Engineer: The target is the bacterial regulatory protein MarR: MNSNTKQTMRTFMALVERIANGKMSVLHVNSDGIDFYRGEIHMIKVIGDHPGISSSGIAHHFGITRGVVHKTLLKLEEKECVRKQPDPENASKHQLFLTSKGEAAYEAHEEYHNQHDSKLYAFLQSLNDDEAKAIQDFLNHARSMVEKHF

The starting design is a 94-residue minibinder: SVVLQLFTLIIDIAVAEMKKVAAERAAAASSSSSSSDDTDELDEKLMALRFAIYSALDSLEYFARKTGDKSLAEEVESLREQARKFFASANRSQ

Structure prediction before any mutation:
Amino acid sequence: MNSNTKQTMRTFMALVERIANGKMSVLHVNSDGIDFYRGEIHMIKVIGDHPGISSSGIAHHFGITRGVVHKTLLKLEEKECVRKQPDPENASKHQLFLTSKGEAAYEAHEEYHNQHDSKLYAFLQSLNDDEAKAIQDFLNHARSMVEKHF
Amino acid sequence: SVVLQLFTLIIDIAVAEMKKVAAERAAAASSSSSSSDDTDELDEKLMALRFAIYSALDSLEYFARKTGDKSLAEEVESLREQARKFFASANRSQ
């Protein structure tokens, strides 16, 4: 087996291990000197994408419990990234919005994804048909090693 | 398309690992010898794997927007709903 094939297999296995360990997620996004963990930054994203979302809406969006949402929201409130506003249609409920600090974290997260996704996009656009087919064939073989999602 | 195949492979790997970790978590919950530190680590890993799946879906959405590919956008929306249902069923088994 040549050195390029050995390197490709090593790189693929390292990717599998990083995904399996959950390390594909951005763990920390440094905005204004504040560190954010995985669940925190994803919650900032959903609030930024859906201003006025309720805590039950967040739980539904992620398929997680309301207790987990509450715990994460407390951390975001301590970091001054989210604010609550009474729901005008139901005063016992609150609408969630990002603060200016929360907006900065949202922008930092989007910038991180744009940088990484744009590099992959440019590489894929550079491929000719034979090269794209070779990658498709590799991915098809690799998929046979893994159960289908859902 | 290559992008759909790549990110659904990432999702498949994460889901397979989630099923494995969930079984370990259930076994630890029924064991009298397990500690709260052990179950906390498994719970953190389950959350990290959930967000790895959401990150893959976010990347697919980026590519759908960048290319204007409406078929890809529809597939991403379907995958998000499937992920939501999968995670909701996992919560009930806890």
């Amino acid at each position: 087996m040549n050195s390029n094939t050995k390197q490709t297999m090593r790189t693929f296995m390292a990717l599998v291990e990083r995904i399996a360990n959950g390390k594909m997620s951005v763990l920390h996004v440094n905005s204004d000197g504040i560190d954010f963990y995985r669940g925190e930054i994803h919650m900032i994203k959903v609030i930024g994408d859906h201003p006025g979302i309720s805590s039950s809406g967040i739980a539904h969006h992620f398929g997680i419990t309301r207790g987990v949402v509450h715990k994460t929201l407390l951390k975001l409130e301590e970091k001054e990234c989210v604010r609550k506003q009474p729901d005008p249609e139901n005063a016992s409920k609150h609408q969630l919005f990002l603060t200016s600090k929360g907006e900065a974290a949202y922008e930092a997260h989007e910038e991180y994804h744009n940088q990484h996704d744009s590099k992959l996009y440019a590489f894929l656009q550079s491929l000719n048909d034979d090269e794209a087919k070779a990658i498709q064939d590799f991915l098809n073989h690799a998929r046979s090693m893994v159960e289908k999602h859902f | 398309s290559v992008v759909l195949q790549l990110f659904t492979l990432i999702i498949d790997i994460a889901v397979a690992e989630m099923k494995k970790v969930a079984a370990e978590r259930a076994a630890a919950a029924s064991s009298s010898s397990s500690s709260s530190d052990d179950t906390d680590e498994l719970d953190e890993k389950l959350m990290a794997l959930r967000f790895a799946i959401y990150s893959a879906l976010d990347s697919l959405e980026y590519f759908a927007r960048k290319t204007g590919d409406k078929s890809l956008a529809e597939e991403v929306e379907s995958l998000r709903e499937q992920a939501r249902k999968f995670f909701a069923s996992a919560n009930r088994s806890q």

Where do they meet?

Analyst: Binder helix 1 lies against target residues Phe12 to Ala20 and Ile135 to Phe150. Helix 2 reaches the target around Arg38, Phe62 and Tyr121, and helix 3 around Gly63 and Phe150. Every structure and effect described here comes from computation rather than measurement.

Engineer: The starting design is our reference. What does mutating it with L9K/L49M do?

Analyst: It is predicted to bind far worse, so the reference stays. Binder Leu9 rests against target Phe12 and Arg143. Lysine hydrogen-bonds to target Asn140 but brings a positive charge near Arg143, and the pose shifts. Binder position 49 only grazes the target either way, so repulsion and lost hydrophobic contact at position 9 are the likelier causes.

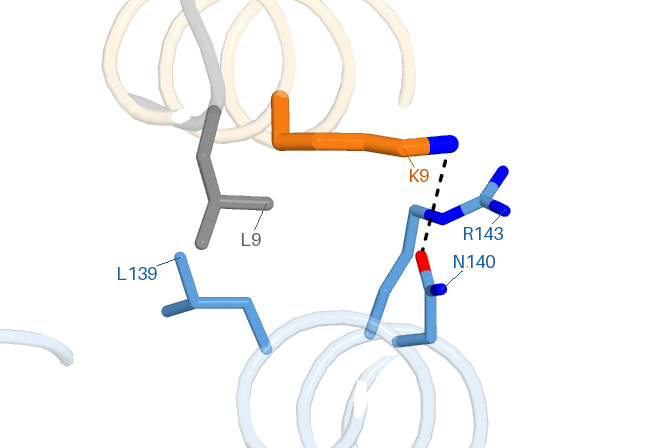
L9K near target Leu139, Asn140 and Arg143, with the old binder overlaid on the new pose, the old side chain gray, the new orange and target residues blue. These views use one predicted model apiece and draw its polar contacts as dashes; some don't hold up in repeat predictions, and the text doesn't count them.

Engineer: And L79I/F87L?

Analyst: It ranks about level and is not kept. Binder Leu87 meets target Gly63 as phenylalanine does, suggesting the ring is dispensable. Binder position 79 trades contact with target His149 for a light touch on Phe150, and helix 1 also loses some His149 contacts, at no evident net cost.

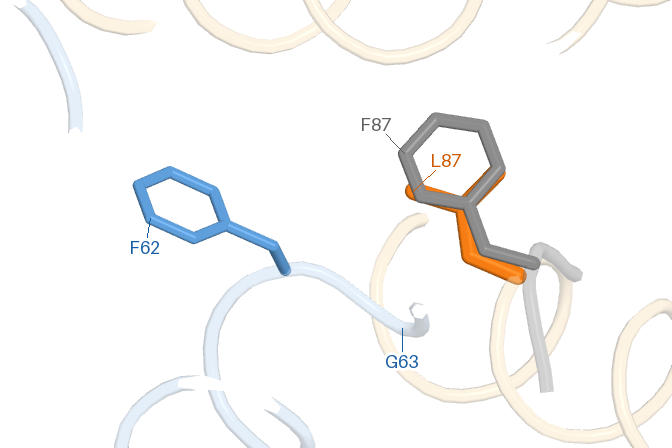
F87L beside target Phe62 and Gly63.

Engineer: How does D12L/F63Y/F86L fare?

Analyst: It scores below the reference. Binder Asp12 forms a salt bridge with target Arg143 and hydrogen bonds with His149, which leucine's side chain cannot supply. Binder Tyr63 keeps target Tyr121 but loses Leu120, and binder Leu86 lets go of target Phe150. Any of these losses could contribute.

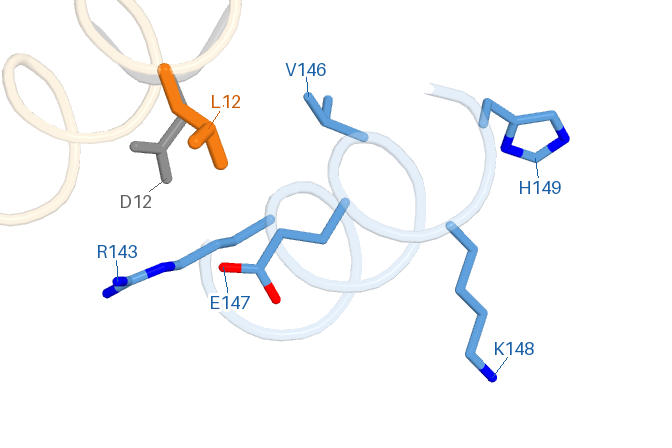
D12L among target Arg143, Val146, Glu147, Lys148 and His149.

Engineer: What about T8W/K45Q/Q82Y?

Analyst: That is expected to be a weaker binder. Binder Trp8 leans on target Arg143 without threonine's hydrogen bond or its contact with target His149. Binder Gln45 only brushes target Asn21, and binder Tyr82 loses target Phe150. Tryptophan's bulk may reseat helix 1, whose other contacts change, but this step doesn't isolate it.

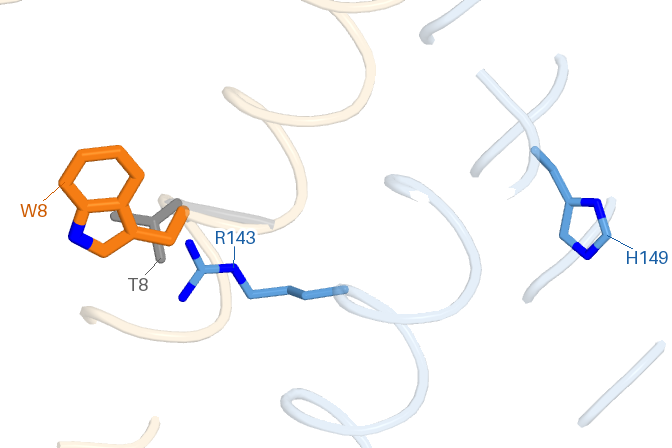
T8W beside target Arg143 and His149.

Engineer: What happens with R50D/F87V?

Analyst: Predicted binding is essentially unchanged, and the starting design remains the reference. Binder Asp50 lies against target Phe62, whereas arginine only skims Gly63 and Ile64. The smaller binder Val87 draws back from target Gly63. Either these changes offset each other or neither matters much.

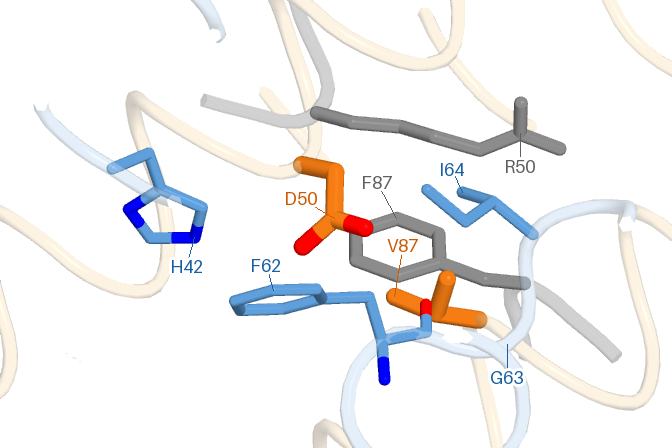
R50D/F87V with target His42, Phe62, Gly63 and Ile64.

Engineer: And Q5S/A88E?

Analyst: This step is predicted to boost binding and becomes the reference. Binder Gln5 hydrogen-bonds to target Asn140 and Arg143; serine bonds to Gln136 instead and stays against Leu139. Binder Val2 also gains a backbone hydrogen bond to target Gln136. Binder position 88 makes only glancing contact before and after. The shorter serine may seat the start of helix 1 better, though the two mutations are not separated.

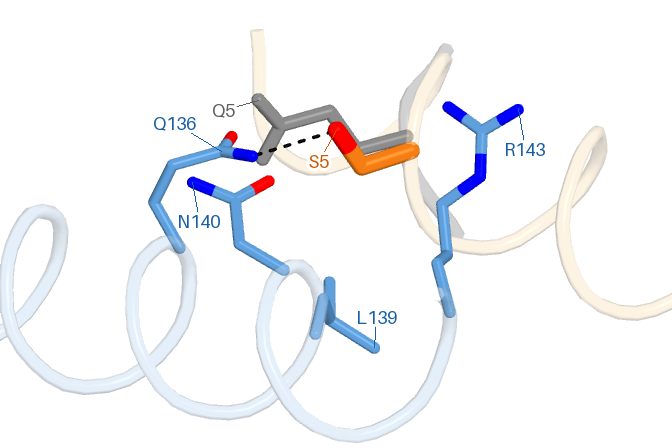
Q5S among target Gln136, Leu139, Asn140 and Arg143.

Engineer: From there, what does I13V/S59Y do?

Analyst: It ranks lower and is dropped. Binder Val13 reaches the same target residues as isoleucine, Val16, Ile19 and Val146, but may fill that hydrophobic patch less fully. Binder Tyr59 replaces serine's hydrogen bond to target Asp117 with a ring against His113 and Asp117. Either change could be responsible.

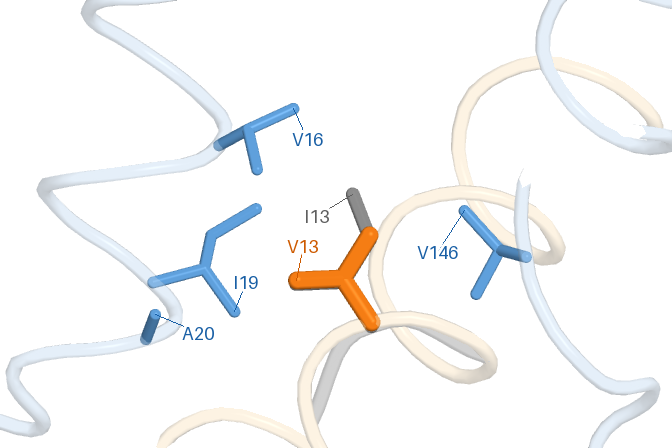
I13V among target Val16, Ile19, Ala20 and Val146.

Engineer: How about L9M/T67N?

Analyst: The pair is predicted to diminish binding. Binder Met9 retains leucine's contacts with target Phe12, Ala142 and Arg143 and adds Leu139. Binder Asn67 turns a faint contact with target Tyr121 into a hydrogen bond. These added contacts don't explain the decline.

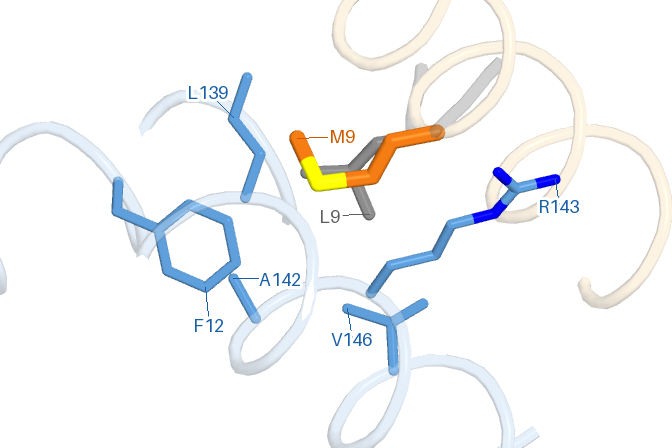
L9M with target Phe12, Leu139, Ala142, Arg143 and Val146.

Engineer: What comes of S1K/I13R?

Analyst: It scores far below the reference. Binder residue 1 hardly reaches target Gln136 in either form. Binder Arg13 sits among target Val16, Ile19 and Val146, as isoleucine does, and extends to Ala20. The likely cost is placing a charge among nonpolar side chains that cannot compensate for the water it sheds.

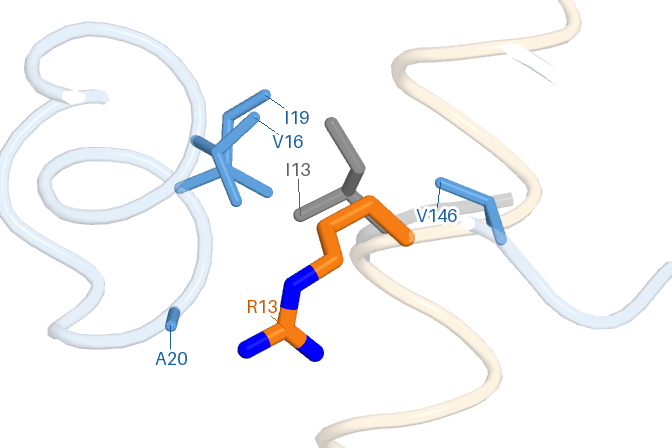
I13R among target Val16, Ile19, Ala20 and Val146.

Engineer: And A14P/F87Y?

Analyst: This variant is predicted to bind worse. Binder Pro14 sits more firmly on target Ile19 than alanine, and binder Tyr87 keeps target Gly63 while adding Phe62. However, proline lacks the backbone NH that a helix uses for hydrogen bonding. A distorted helix 1 could explain why binder Phe7 loses target Leu120 and binder Thr8 loses its bond to target Arg143.

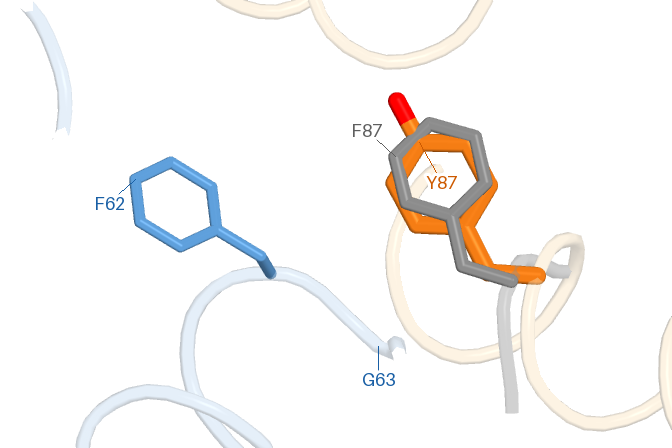
F87Y beside target Phe62 and Gly63.

Engineer: What does M47T/R50K/S55D give?

Analyst: It is expected to be a stronger binder and takes over as the reference. Binder Asp55 preserves serine's hydrogen bond to target His42 and adds a salt bridge with Arg38. Binder Thr47 and Lys50 both retreat from target Ile64, which binder Phe51 now reaches. The new charge pair is a plausible cause, although the other mutations may contribute.

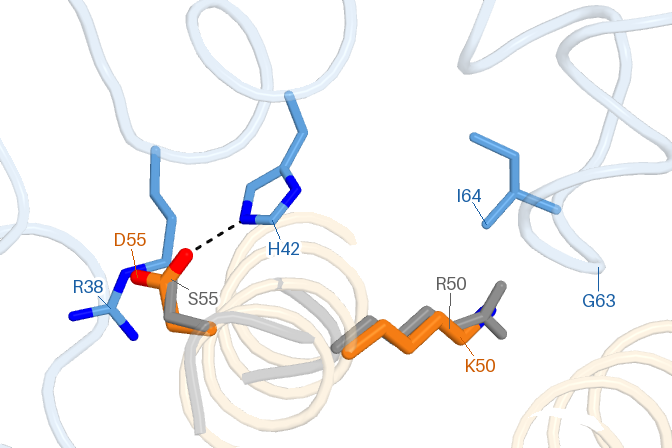
R50K/S55D with target Arg38, His42, Gly63 and Ile64.

Engineer: How does T8L/D69N/A73E compare with that?

Analyst: It scores about the same, so the reference holds. Binder Leu8 exchanges threonine's hydrogen bond to target Arg143 for simple contact, suggesting that bond is not essential. Binder positions 69 and 73 have no lasting contact with the target before or after.

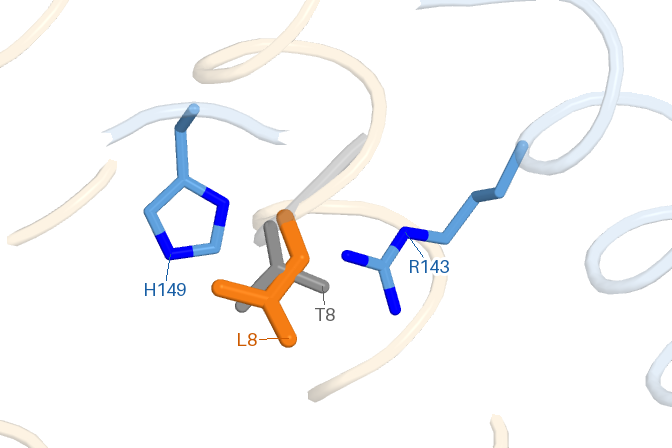
T8L beside target Arg143 and His149.

Engineer: And V2A/F51D/D55S?

Analyst: It ranks far lower. The ring of binder Phe51 spans target Arg38, Gly39, His42, Phe62 and Ile64. Aspartate bonds to the Gly39 backbone but abandons hydrophobic Phe62 and Ile64. Binder Ser55 keeps the bond to target His42 and forfeits the Arg38 salt bridge, while binder Ala2 retains its backbone bond to target Gln136. The losses at 51 and 55 probably dominate, in unknown proportion.

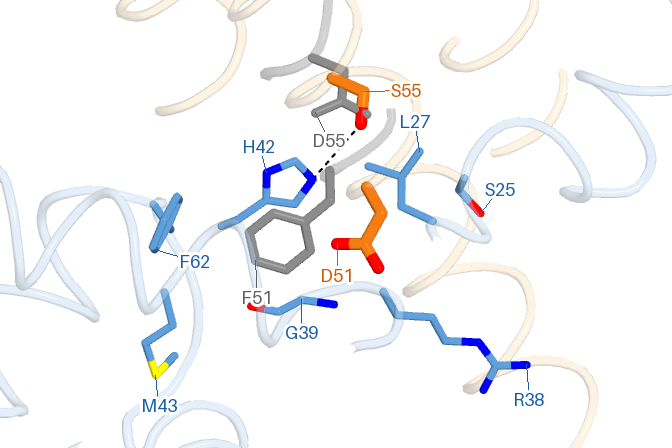
F51D/D55S with target residues including Arg38, Gly39, His42 and Phe62.

Engineer: What about T8L/S30A/A52I?

Analyst: No real change in binding is predicted, and it is not carried forward. Binder Leu8 again gives up the hydrogen bond to target Arg143, and binder position 30 stays off the interface. Binder Ile52 meets target Arg38 just as alanine does, so there appears to be room for extra bulk but little reward.

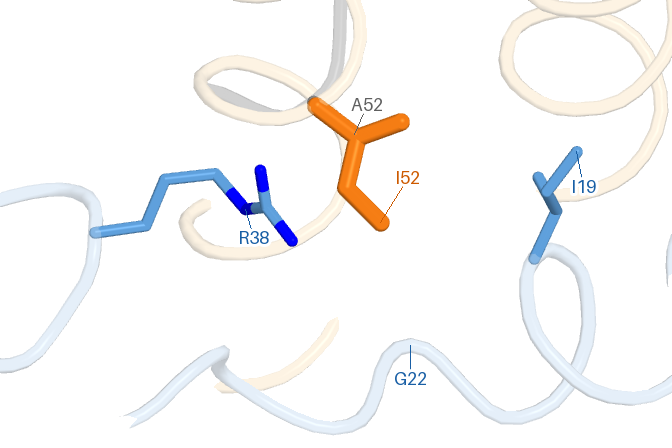
A52I near target Ile19, Gly22 and Arg38.

Engineer: And V2P/A52I?

Analyst: It ranks alongside the reference, which stays. Binder Ile52 still contacts target Arg38. Binder Pro2 loses valine's backbone hydrogen bond to target Gln136, but binder Ser1 picks one up. Proline is probably tolerated here because the first turn of a helix doesn't need its backbone NH groups to hold together.

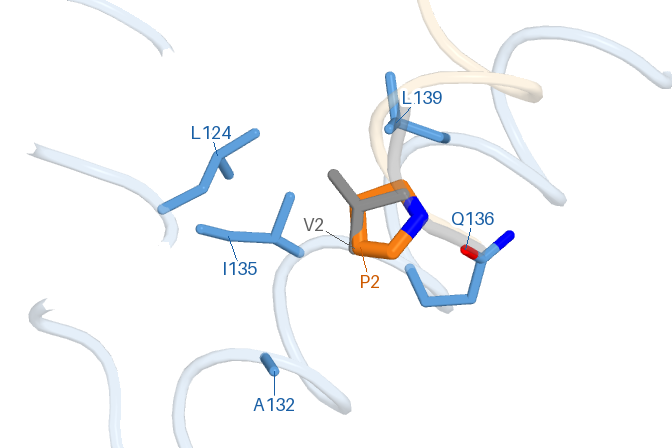
V2P near target Leu124, Ala132, Ile135, Gln136 and Leu139.

Engineer: Which design is best overall?

Analyst: The one carrying Q5S/M47T/R50K/S55D/A88E. It is predicted to bind far better than the start, and its interface is modelled with confidence: SVVLSLFTLIIDIAVAEMKKVAAERAAAASSSSSSSDDTDELDEKLTALKFAIYDALDSLEYFARKTGDKSLAEEVESLREQARKFFESANRSQ

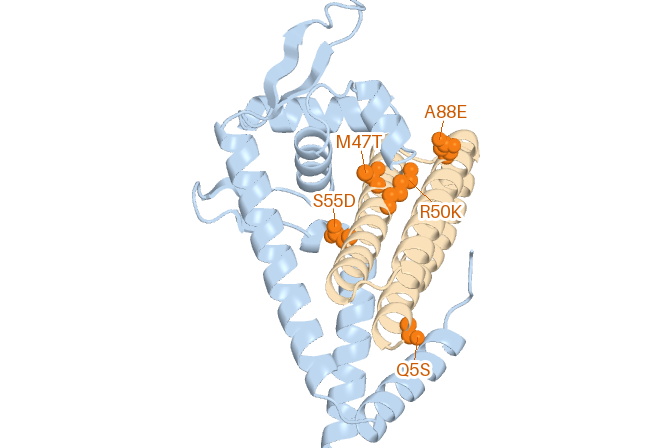
The final complex, with the target pale blue, the binder pale orange and the side chains that differ from the start as orange spheres.

Engineer: So what does this target want from a binder?

Analyst: The predictions favor a hydrophobic face on helix 1, with binder Leu9 against target Ala142 and Arg143, and binder Ile13 against target Val16, Ile19 and Val146. Variants with a positive charge at either position rank far lower, and even those with Met9 or Val13 rank lower. A small polar residue at binder position 5 appears to suit target Gln136.

On helix 2, they favor an aromatic ring at binder position 51, reaching target Phe62 and Ile64, and an acid at binder position 55, facing target Arg38 and His42. Binder Asp12, Ser59, Phe63 and Phe86 seem worth keeping, although the final model lacks the Asp12 salt bridge. Binder positions 2, 52 and 87 look more permissive, and position 8 accepts leucine.

The predictions argue against charge in the hydrophobic patches, proline in the middle of helix 1, and possibly large rings at binder positions 8 and 59. Since every step combines mutations, each single-position preference remains an inference.